Substitutions in an antibody against a deaminase-like composite domain

The target is an aminodeoxyfutalosine deaminase/imidazolonepropionase-like composite domain-containing protein, possibly just one domain of it. Its sequence is: MLTIHAAEEVRRTWDDPEPIKDGAVVVDGAVVRAVGAADAVRQRFPDARVRQWPGVLGPGRVHEGPLPQAPSPRERIHEVLKSGATAVLDQHAGTPELRAAAARNHLVVLPRPHTPAIVELGRADLVAFDDSGACVATVCAGRLVHRRR

The binder is an antibody Fv, and the starting design is: VH: QVQLQQSGPRLVRPSQTLSLTCAISGDSSSSSIIVLSWIRQSPSRGLEWLGRTFLKSSGDNDYAVSVKSRITVNPDTSRNQFTLQLNSVTPEDTALYYCARQDSDGSPENYTYFRYWGQGTLVTVSS VL: QSALTQPASVSGSPGQSITISCTGTSSDIGNLLYVNWYQQHPDKAPKVLLYEVSERPSGVSSRFSGSKSGNTASLTISGLQAEDQADYHCSSNAGEGEWVFGGGTKLTVL

Folding the sequences together gives this model.
Amino acid sequence: MLTIHAAEEVRRTWDDPEPIKDGAVVVDGAVVRAVGAADAVRQRFPDARVRQWPGVLGPGRVHEGPLPQAPSPRERIHEVLKSGATAVLDQHAGTPELRAAAARNHLVVLPRPHTPAIVELGRADLVAFDDSGACVATVCAGRLVHRRR
Amino acid sequence: QVQLQQSGPRLVRPSQTLSLTCAISGDSSSSSIIVLSWIRQSPSRGLEWLGRTFLKSSGDNDYAVSVKSRITVNPDTSRNQFTLQLNSVTPEDTALYYCARQDSDGSPENYTYFRYWGQGTLVTVSS
Amino acid sequence: QSALTQPASVSGSPGQSITISCTGTSSDIGNLLYVNWYQQHPDKAPKVLLYEVSERPSGVSSRFSGSKSGNTASLTISGLQAEDQADYHCSSNAGEGEWVFGGGTKLTVL
């Protein structure tokens, strides 16, 4: 199933000097199928489900610090996802319980930080932030894992 | 293990259609999509991506701007193969032609590089 | 030429480290978000060494590493060995599904 995630602005990286105004990202399963202007994307994929987000859509973040405190490993991983991160560092997810919770959510455990990016045929890790900077949606491996009510 | 085996004529006259076939053997059952491309290589232009088709996914084929008016890539899933047709060839189309495949070995899923390549077919366009 | 510029040739002695550059010449491609590196021995098809700038597929030696700064990606080969003598190609996605390749770099091991 194809889903188009559209926003007022799409950034392929968070420091992108040329963001895509009225942009969209096409997700097919767990991967990015296309990135571009929303009208061009909708013409290429007319049967795709469309989700419109306020603000800026960009790549899922890497949570580089210690994981948020919460009563369980599952809840700690969920706090990471709610903040707009789709990856954590190995050094902060070292217990079997945390790794199992990360794996259940398809959250990436990285040995080192990397620069997050939206790339064609890459993993579909996306986050939307509204004008206030609040995370309104997190997509992890193509799944909408967090959405602000 | 996936293998790509190419076939087709090695000599084509100008203005005719270049046709090549790539047969796919082996299976990567964990891959959620499969991307099949044609890429050619010449001394003057290096490696050039020409076009692609998708398996297990919807959407149209994509073609390089330089050949878009002349190229067709067709999958034939019943024979586990795909083809290249390049119309109205000129001597500038002389090149070593490769088929290539992007798929994933499962975890994490990644399709961003050409993982498997055919053996290459040198096609000469001359009268 | 192509939108990705590589040096035509580089050389090094066994045991040395060498670096091959790949520079974007267009803002559409110059972000180098999707830089892959392929090794090609004579009369062989290319073989992927790195994808997404610095990621190694299974089976590729850790002697091959990648980095990016601005519009320039770099392939570094440490502990140079005779079998590293080959052509090296960078590639990136130009958008709209189109892939582009650099002109290639011939590595000579002395």
């Amino acid at each position: 199933m194809l889903t188009i995630h559209a926003a007022e602005e799409v950034r392929r990286t968070w420091d992108d000097p040329e963001p895509i105004k009225d942009g969209a990202v096409v997700v097919d399963g767990a991967v990015v199928r296309a990135v571009g202007a929303a009208d061009a994307v909708r013409q290429r994929f007319p049967d795709a489900r469309v989700r419109q987000w306020p603000g800026v859509l960009g790549p899922g973040r890497v949570h580089e610090g210690p994981l948020p405190q919460a009563p369980s490993p599952r809840e700690r991983i969920h706090e990471v996802l709610k903040s707009g991160a789709t990856a954590v560092l190995d050094q902060h997810a070292g217990t079997p319980e945390l790794r199992a919770a990360a794996a259940r959510n398809h959250l990436v455990v990285l040995p080192r930080p990397h620069t997050p990016a939206i790339v064609e045929l890459g993993r579909a890790d996306l986050v939307a932030f509204d004008d206030s900077g609040a995370c309104v949606a997190t997509v992890c491996a193509g799944r909408l894992v967090h959405r602000r009510r | 293990q996936v293998q790509l085996q190419q076939s087709g004529p090695r000599l084509v006259r100008p203005s005719q259609t270049l046709s090549l076939t790539c047969a796919i053997s082996g299976d990567s059952s964990s891959s959620s999509i499969i991307v099949l491309s044609w890429i050619r290589q010449s001394p003057s232009r290096g490696l050039e991506w020409l076009g692609r088709t998708f398996l297990k996914s919807s959407g149209d084929n994509d073609y390089a701007v330089s050949v878009k008016s002349r190229i067709t890539v067709n999958p034939d899933t019943s024979r586990n193969q795909f083809t290249l047709q390049l119309n109205s060839v000129t001597p500038e189309d002389t090149a070593l032609y490769y088929c290539a495949r992007q798929d994933s070995d499962g975890s994490p899923e990644n399709y961003t590089y050409f993982r498997y390549w055919g053996q290459g077919t040198l096609v000469t366009v001359s009268s | 030429q192509s939108a990705l510029t590589q040096p035509a040739s580089v050389s090094g002695s066994p045991g040395q480290s060498i670096t091959i550059s790949c520079t974007g010449t267009s803002s559409d491609i110059g972000n180098l978000l999707y830089v892959n590196w392929y090794q090609q021995h004579p009369d062989k098809a290319p073989k992927v060494l790195l994808y997404e700038v610095s990621e190694r597929p299974s089976g590729v030696s850790s002697r091959f590493s990648g980095s990016k700064s601005g519009n320039t990606a770099s392939l570094t080969i440490s502990g140079l060995q005779a079998e590293d003598q080959a052509d090296y190609h960078c590639s990136s996605n130009a958008g709209e599904g189109e892939w582009v390749f650099g002109g290639g770099t011939k590595l000579t091991v002395l």

The site on the target combines strand residues D28, V31 and R33, helix residue R44, and a loop bearing V119, E120 and L121, so both kinds of charge lie among hydrophobic side chains. Numbering is sequential along each chain and follows no antibody scheme. All the structures and binding effects we discuss are computed, and none is measured. The starting design is our initial running best.

For binding to the target, is heavy-chain G59W with light-chain Y34A/N93Y an upgrade or a downgrade? A large predicted downgrade. Light-chain Y34 in CDR-L1 lies against target V119 and E120, light-chain N93 in CDR-L3 hydrogen-bonds to E120, and heavy-chain G59 in CDR-H2 grazes target R33. The variant cannot be placed reliably on the target. Lost contacts or added bulk could be responsible, but we cannot separate them.

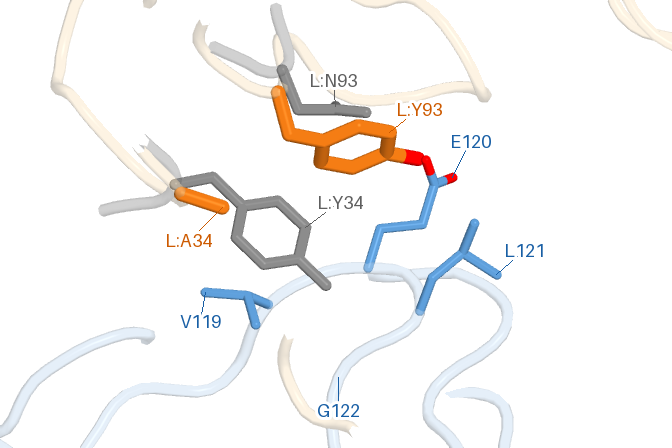
Light-chain Y34A/N93Y near target V119 to G122, with old side chains gray, new ones orange and target residues blue. In every panel, a dashed line is a polar contact in that particular model; the text counts only contacts that most of the models share.

Is heavy-chain F54H with light-chain N31Y worth making? Probably not, as binding is predicted to fall sharply. Heavy-chain F54 in CDR-H2 rests against target R33, whereas light-chain N31 in CDR-L1 has no lasting partner. No dependable binding arrangement emerges. Histidine may offer arginine a poorer surface than phenylalanine does, though the new tyrosine could also contribute.

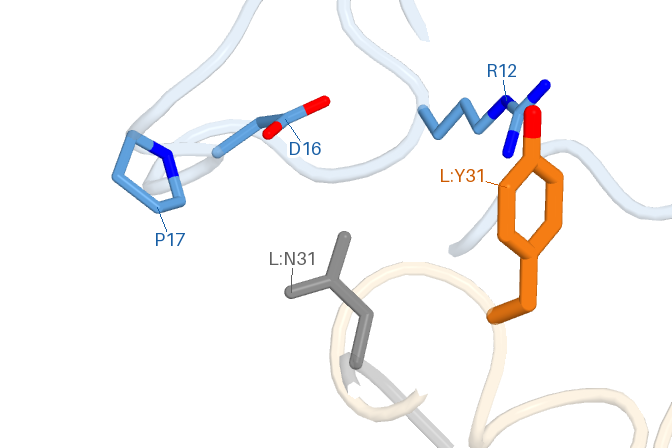
Light-chain N31Y on the earlier pose, with target R12, D16 and P17.

Does heavy-chain S57M undermine what the running best already does well? Yes, severely, in the prediction. This CDR-H2 serine hydrogen-bonds to target D28, and with methionine the antibody's placement becomes uncertain. The likely reason is that methionine has no hydroxyl to offer the carboxylate and needs more room.

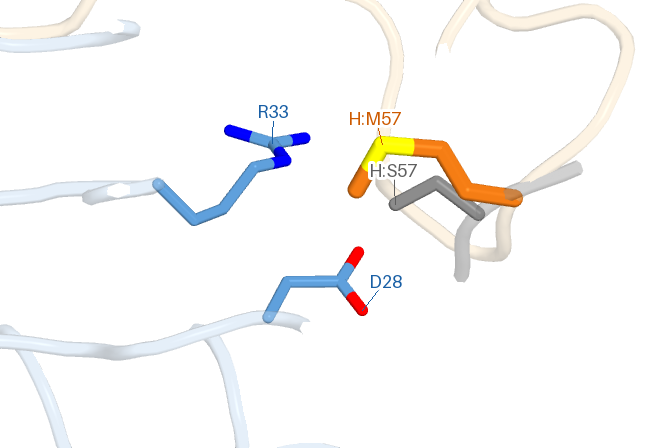
Heavy-chain S57M on the earlier pose, with target D28 and R33.

Does a design with heavy-chain R52D and light-chain G97L hold onto the target as well as before? No, its predicted hold is far weaker. Heavy-chain R52 in CDR-H2 sits near the like charges of target R33 and R44 but forms a salt bridge with target E120, which light-chain G97 in CDR-L3 brushes. Aspartate might suit the arginines while repelling the glutamate, but there is no trustworthy complex in which to check.

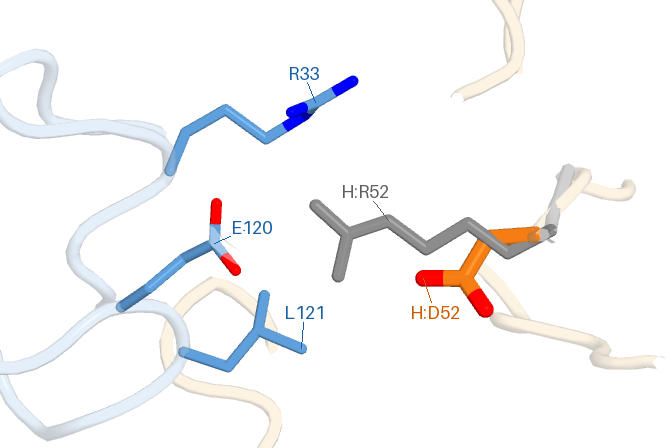
Heavy-chain R52D on the earlier pose, with target R33, E120 and L121.

What does heavy-chain I33N/D60Y do to binding? It leaves predicted binding about unchanged, and is not kept. In CDR-H1, asparagine gives up isoleucine's packing against target V31. In CDR-H2, tyrosine keeps the backbone hydrogen bond to target R33, adds packing against target L2, F45 and P46, and hydrogen-bonds to target D47. The antibody shifts, bringing heavy-chain Q102 and S104 onto target L121 while heavy-chain Y111 leaves V31. Gains and losses appear to cancel.

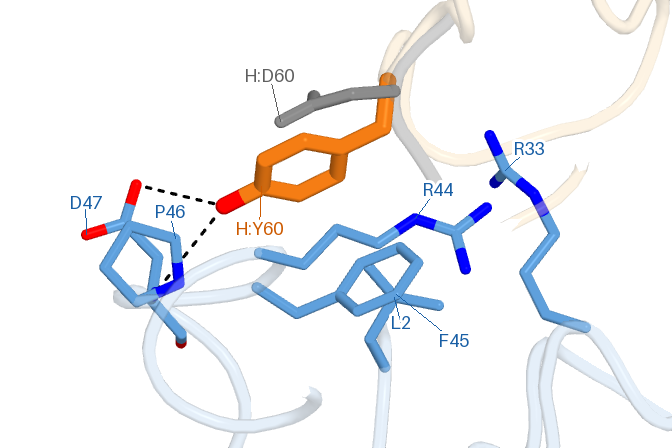
Heavy-chain D60Y in the new pose, with target L2, R33 and R44 to D47.

Is light-chain G97L alone an upgrade or a downgrade? A steep downgrade in computed binding. The glycine only skims target E120, yet leucine leaves the antibody without a convincing fit. This position probably needs glycine's small size or backbone freedom. Since G97L is so damaging alone, its earlier pairing tells us little about heavy-chain R52D.

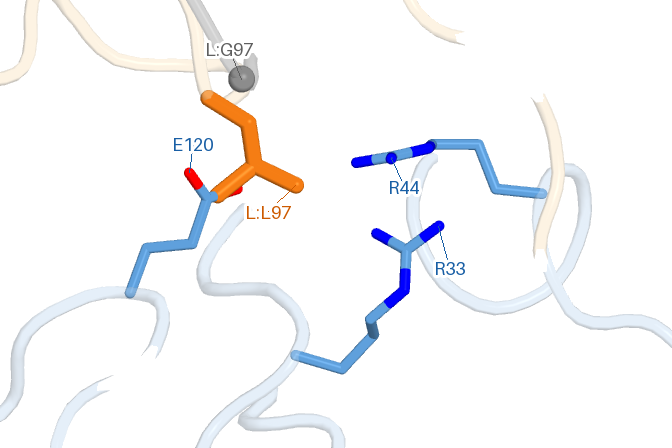
Light-chain G97L on the earlier pose, with target R33, R44 and E120.

Would heavy-chain I33Y/F54Q be worthwhile? Probably not, since a large drop in binding is predicted. The original side chains cover target V31 and R33 respectively, and the replacements' contacts cannot be assigned with confidence. Tyrosine may crowd the valine, and glutamine offers the arginine no ring, but neither effect is isolated.

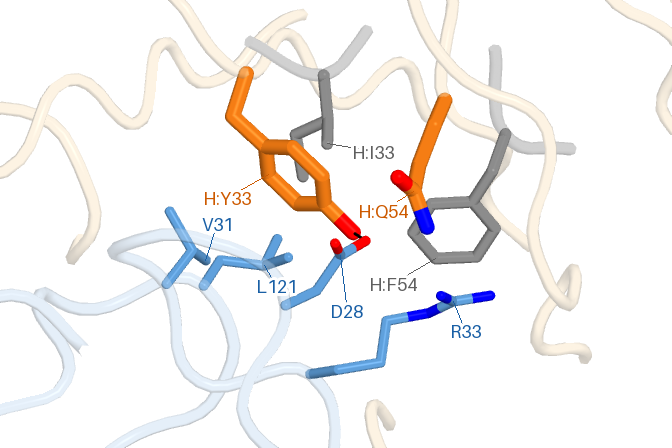
Heavy-chain I33Y/F54Q with target D28, V31, R33 and L121.

Does heavy-chain V35W undercut the running best? Yes, predicted binding suffers greatly. This CDR-H1 valine just reaches target L121, and the tryptophan variant finds no well-defined position on the target. Enlarging a hydrophobic residue can improve packing if there is space, and here there is presumably too little for an indole ring.

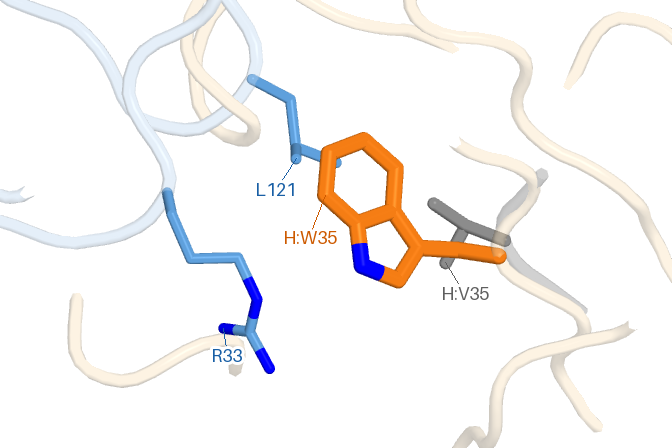
Heavy-chain V35W on the earlier pose, with target R33 and L121.

With heavy-chain F54D/S57N and light-chain N93Y, does the antibody hold on as well? No, it is predicted to hold on far less well. These positions supply packing against target R33 and hydrogen bonds to target D28 and E120. With all three altered, the modelled complex is unreliable, and no single substitution can take the blame.

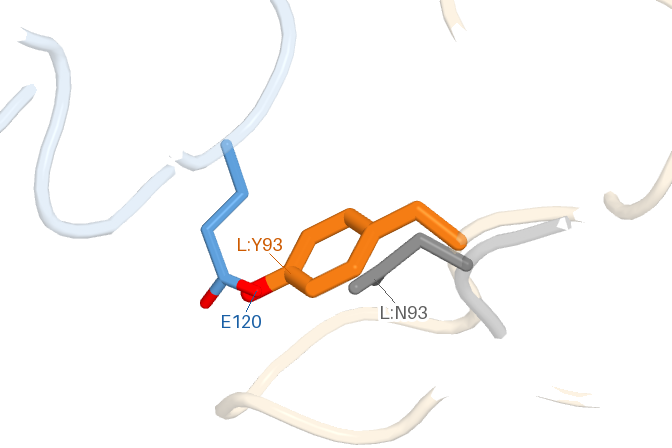
Light-chain N93Y on the earlier pose, with target E120.

How does heavy-chain F54D/G59E with light-chain N93H affect binding? It badly impairs predicted binding. Two acids replace residues next to target R33, and histidine replaces a hydrogen-bond partner of target E120. Opposite charges might be expected to help at R33, yet no credible interface forms. Any attraction seems outweighed by the lost ring, the added bulk or the altered hydrogen bond.

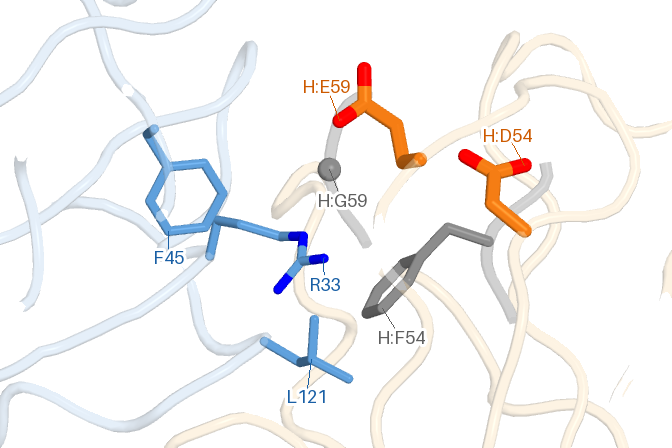
Heavy-chain F54D/G59E on the earlier pose, with target R33, F45 and L121.

Is heavy-chain F54L a step up or down? A long step down in predicted binding. Phenylalanine lies against target R33, while the leucine variant has no secure placement. Both are hydrophobic, so this single substitution suggests that the flat aromatic face matters, perhaps through a cation-pi interaction with the arginine.

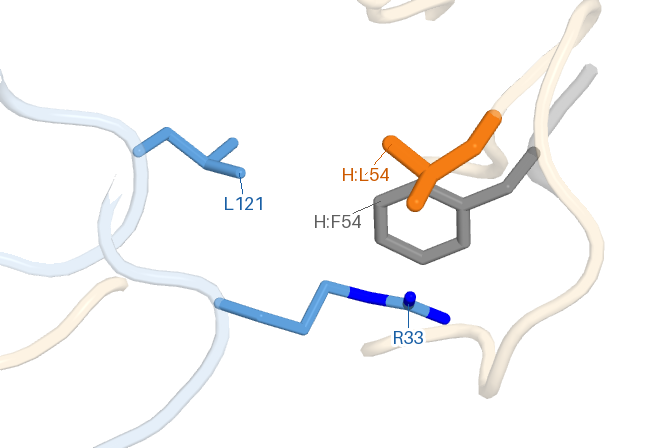
Heavy-chain F54L with target R33 and L121.

Is light-chain I29V/Y34L worth making? Probably, yes. A gain in binding is predicted, and this becomes the running best. Both positions are in CDR-L1, where residue 29 makes no persistent target contact before or after. Leucine at 34 keeps the packing against target V119 but drops tyrosine's packing against target E120 and its hydrogen bond to that residue's backbone. Heavy-chain S58 gains a backbone hydrogen bond to target R33. The smaller side chains may let the antibody settle better, though we cannot credit either alone.

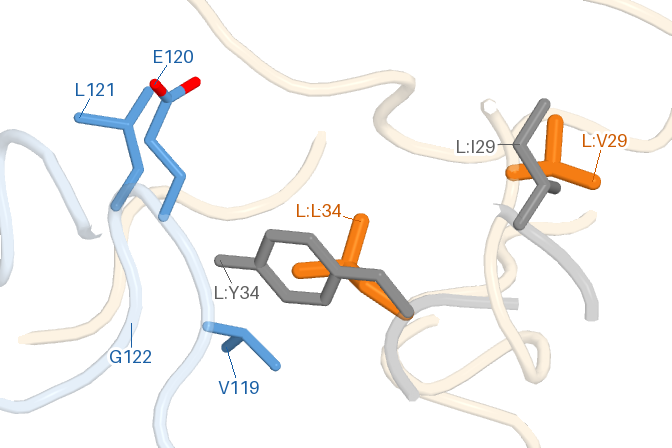
Light-chain I29V/Y34L with target V119, E120, L121 and G122.

Does heavy-chain D60G/E109G/N110V undermine the running best? No, it builds on its predicted binding and is carried forward. Glycine at 60 retains the backbone hydrogen bond to target R33, which needs no side chain. In CDR-H3, residue 109 stays at the fringe, now near target L121 to R123, and residue 110 still has no steady partner. New backbone hydrogen bonds join heavy-chain G59 to target R33 and light-chain E96 to target E120, suggesting that the loops sit more snugly.

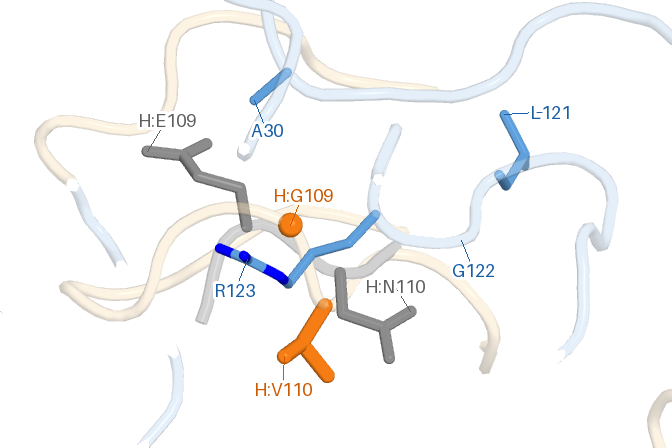
Heavy-chain E109G/N110V with target A30, L121, G122 and R123.

Does the heavy-chain F54E variant keep its hold on the target? No, the computed hold is much weaker. The ring that meets target R33 is gone, and no clear binding mode remains. Glutamate could in principle pair with arginine, but charge apparently cannot replace the packing at this position.

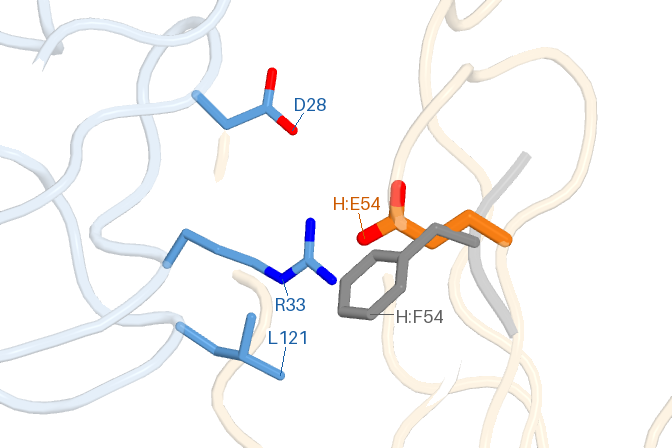
Heavy-chain F54E on the earlier pose, with target D28, R33 and L121.

What does heavy-chain G109E do to binding? It enhances predicted binding, giving a new running best. Glycine brushes target L121 to R123, and the restored glutamate merely grazes target A30, so its own contacts do not explain the gain. Elsewhere, heavy-chain F54 takes up packing against target L121 as heavy-chain Y111 loses it. We can infer that the earlier triple substitution owes its benefit to D60G, N110V or both.

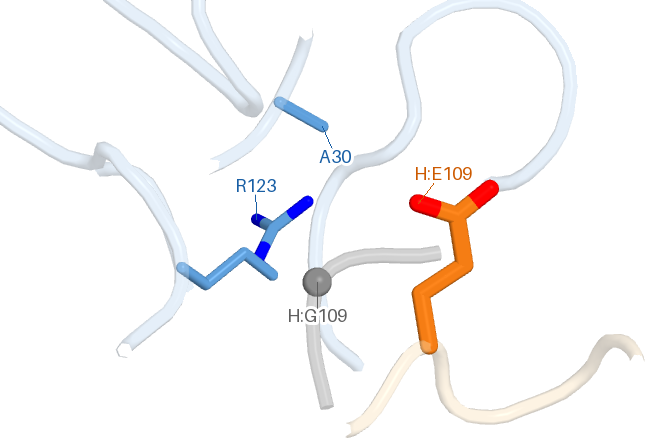
Heavy-chain G109E with target A30 and R123.

Is heavy-chain F54Y/E109F an upgrade or a downgrade? A major downgrade in predicted binding. Tyrosine still meets target R33 and L121 and adds a hydrogen bond to R33, while the new phenylalanine reaches target H114. Light-chain E55 even gains a salt bridge with target R112. However, heavy-chain I33 loses target V31 and heavy-chain T112 loses L121. That hydrophobic packing may be worth more than the additions, and either substitution could be what disturbs it.

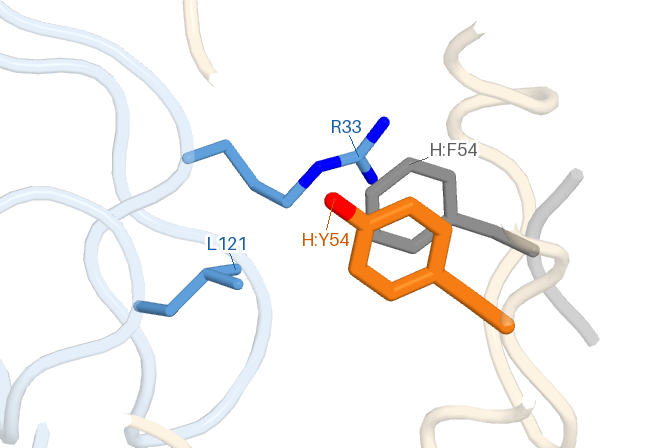
Heavy-chain F54Y with target R33 and L121.

Is heavy-chain F54L worthwhile in the present running best? Probably not, as binding is predicted to fall, though less drastically than in the starting design. Leucine stays against target R33 but loses target L121. The broader phenylalanine ring seems better able to span both.

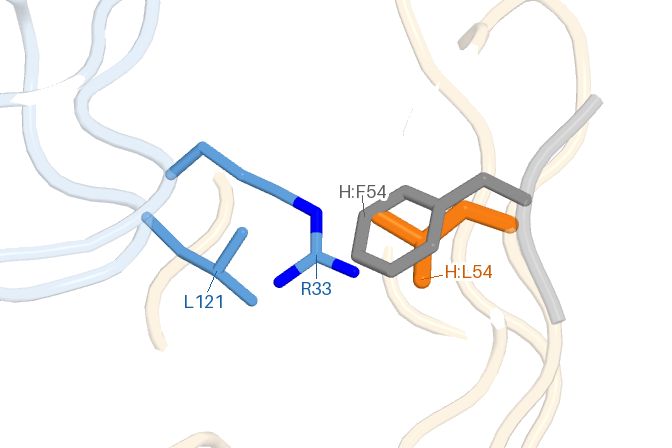
Heavy-chain F54L beside target R33 and L121.

The best design overall therefore carries heavy-chain D60G/N110V and light-chain I29V/Y34L. Its predicted binding is far better than that of the starting design, and its interface is modelled with confidence. Its sequence is: VH: QVQLQQSGPRLVRPSQTLSLTCAISGDSSSSSIIVLSWIRQSPSRGLEWLGRTFLKSSGGNDYAVSVKSRITVNPDTSRNQFTLQLNSVTPEDTALYYCARQDSDGSPEVYTYFRYWGQGTLVTVSS VL: QSALTQPASVSGSPGQSITISCTGTSSDVGNLLLVNWYQQHPDKAPKVLLYEVSERPSGVSSRFSGSKSGNTASLTISGLQAEDQADYHCSSNAGEGEWVFGGGTKLTVL

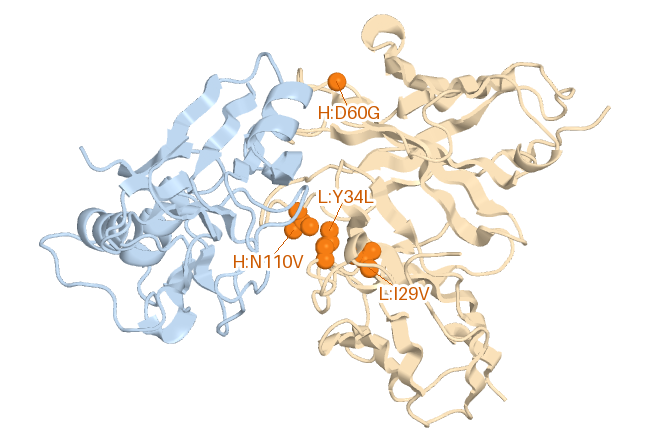
The whole final complex, with the target pale blue, the binder pale orange and side chains that differ from the start as orange spheres.

So what does this target want from a binder? Around target R33, the predictions favor phenylalanine at heavy-chain 54, which also reaches target L121, backbone hydrogen bonds from heavy-chain G59 and G60, and an acid at heavy-chain framework position 62 that pairs with both R33 and target R44. They favor a small hydrogen-bond donor, heavy-chain S57, facing target D28. Packing comes from heavy-chain I33 and Y111 at target V31, heavy-chain T112 at target L121 and light-chain L34 at target V119. Target E120 takes hydrogen bonds from light-chain N93 and the backbone of light-chain E96 and G97.

The predictions argue against bulk at heavy-chain 35 and 57 or light-chain 97, and against trading the ring at heavy-chain 54 for leucine or an acid. On the whole, they favor compact residues and close backbone contact around that phenylalanine over large side chains that reach for new partners.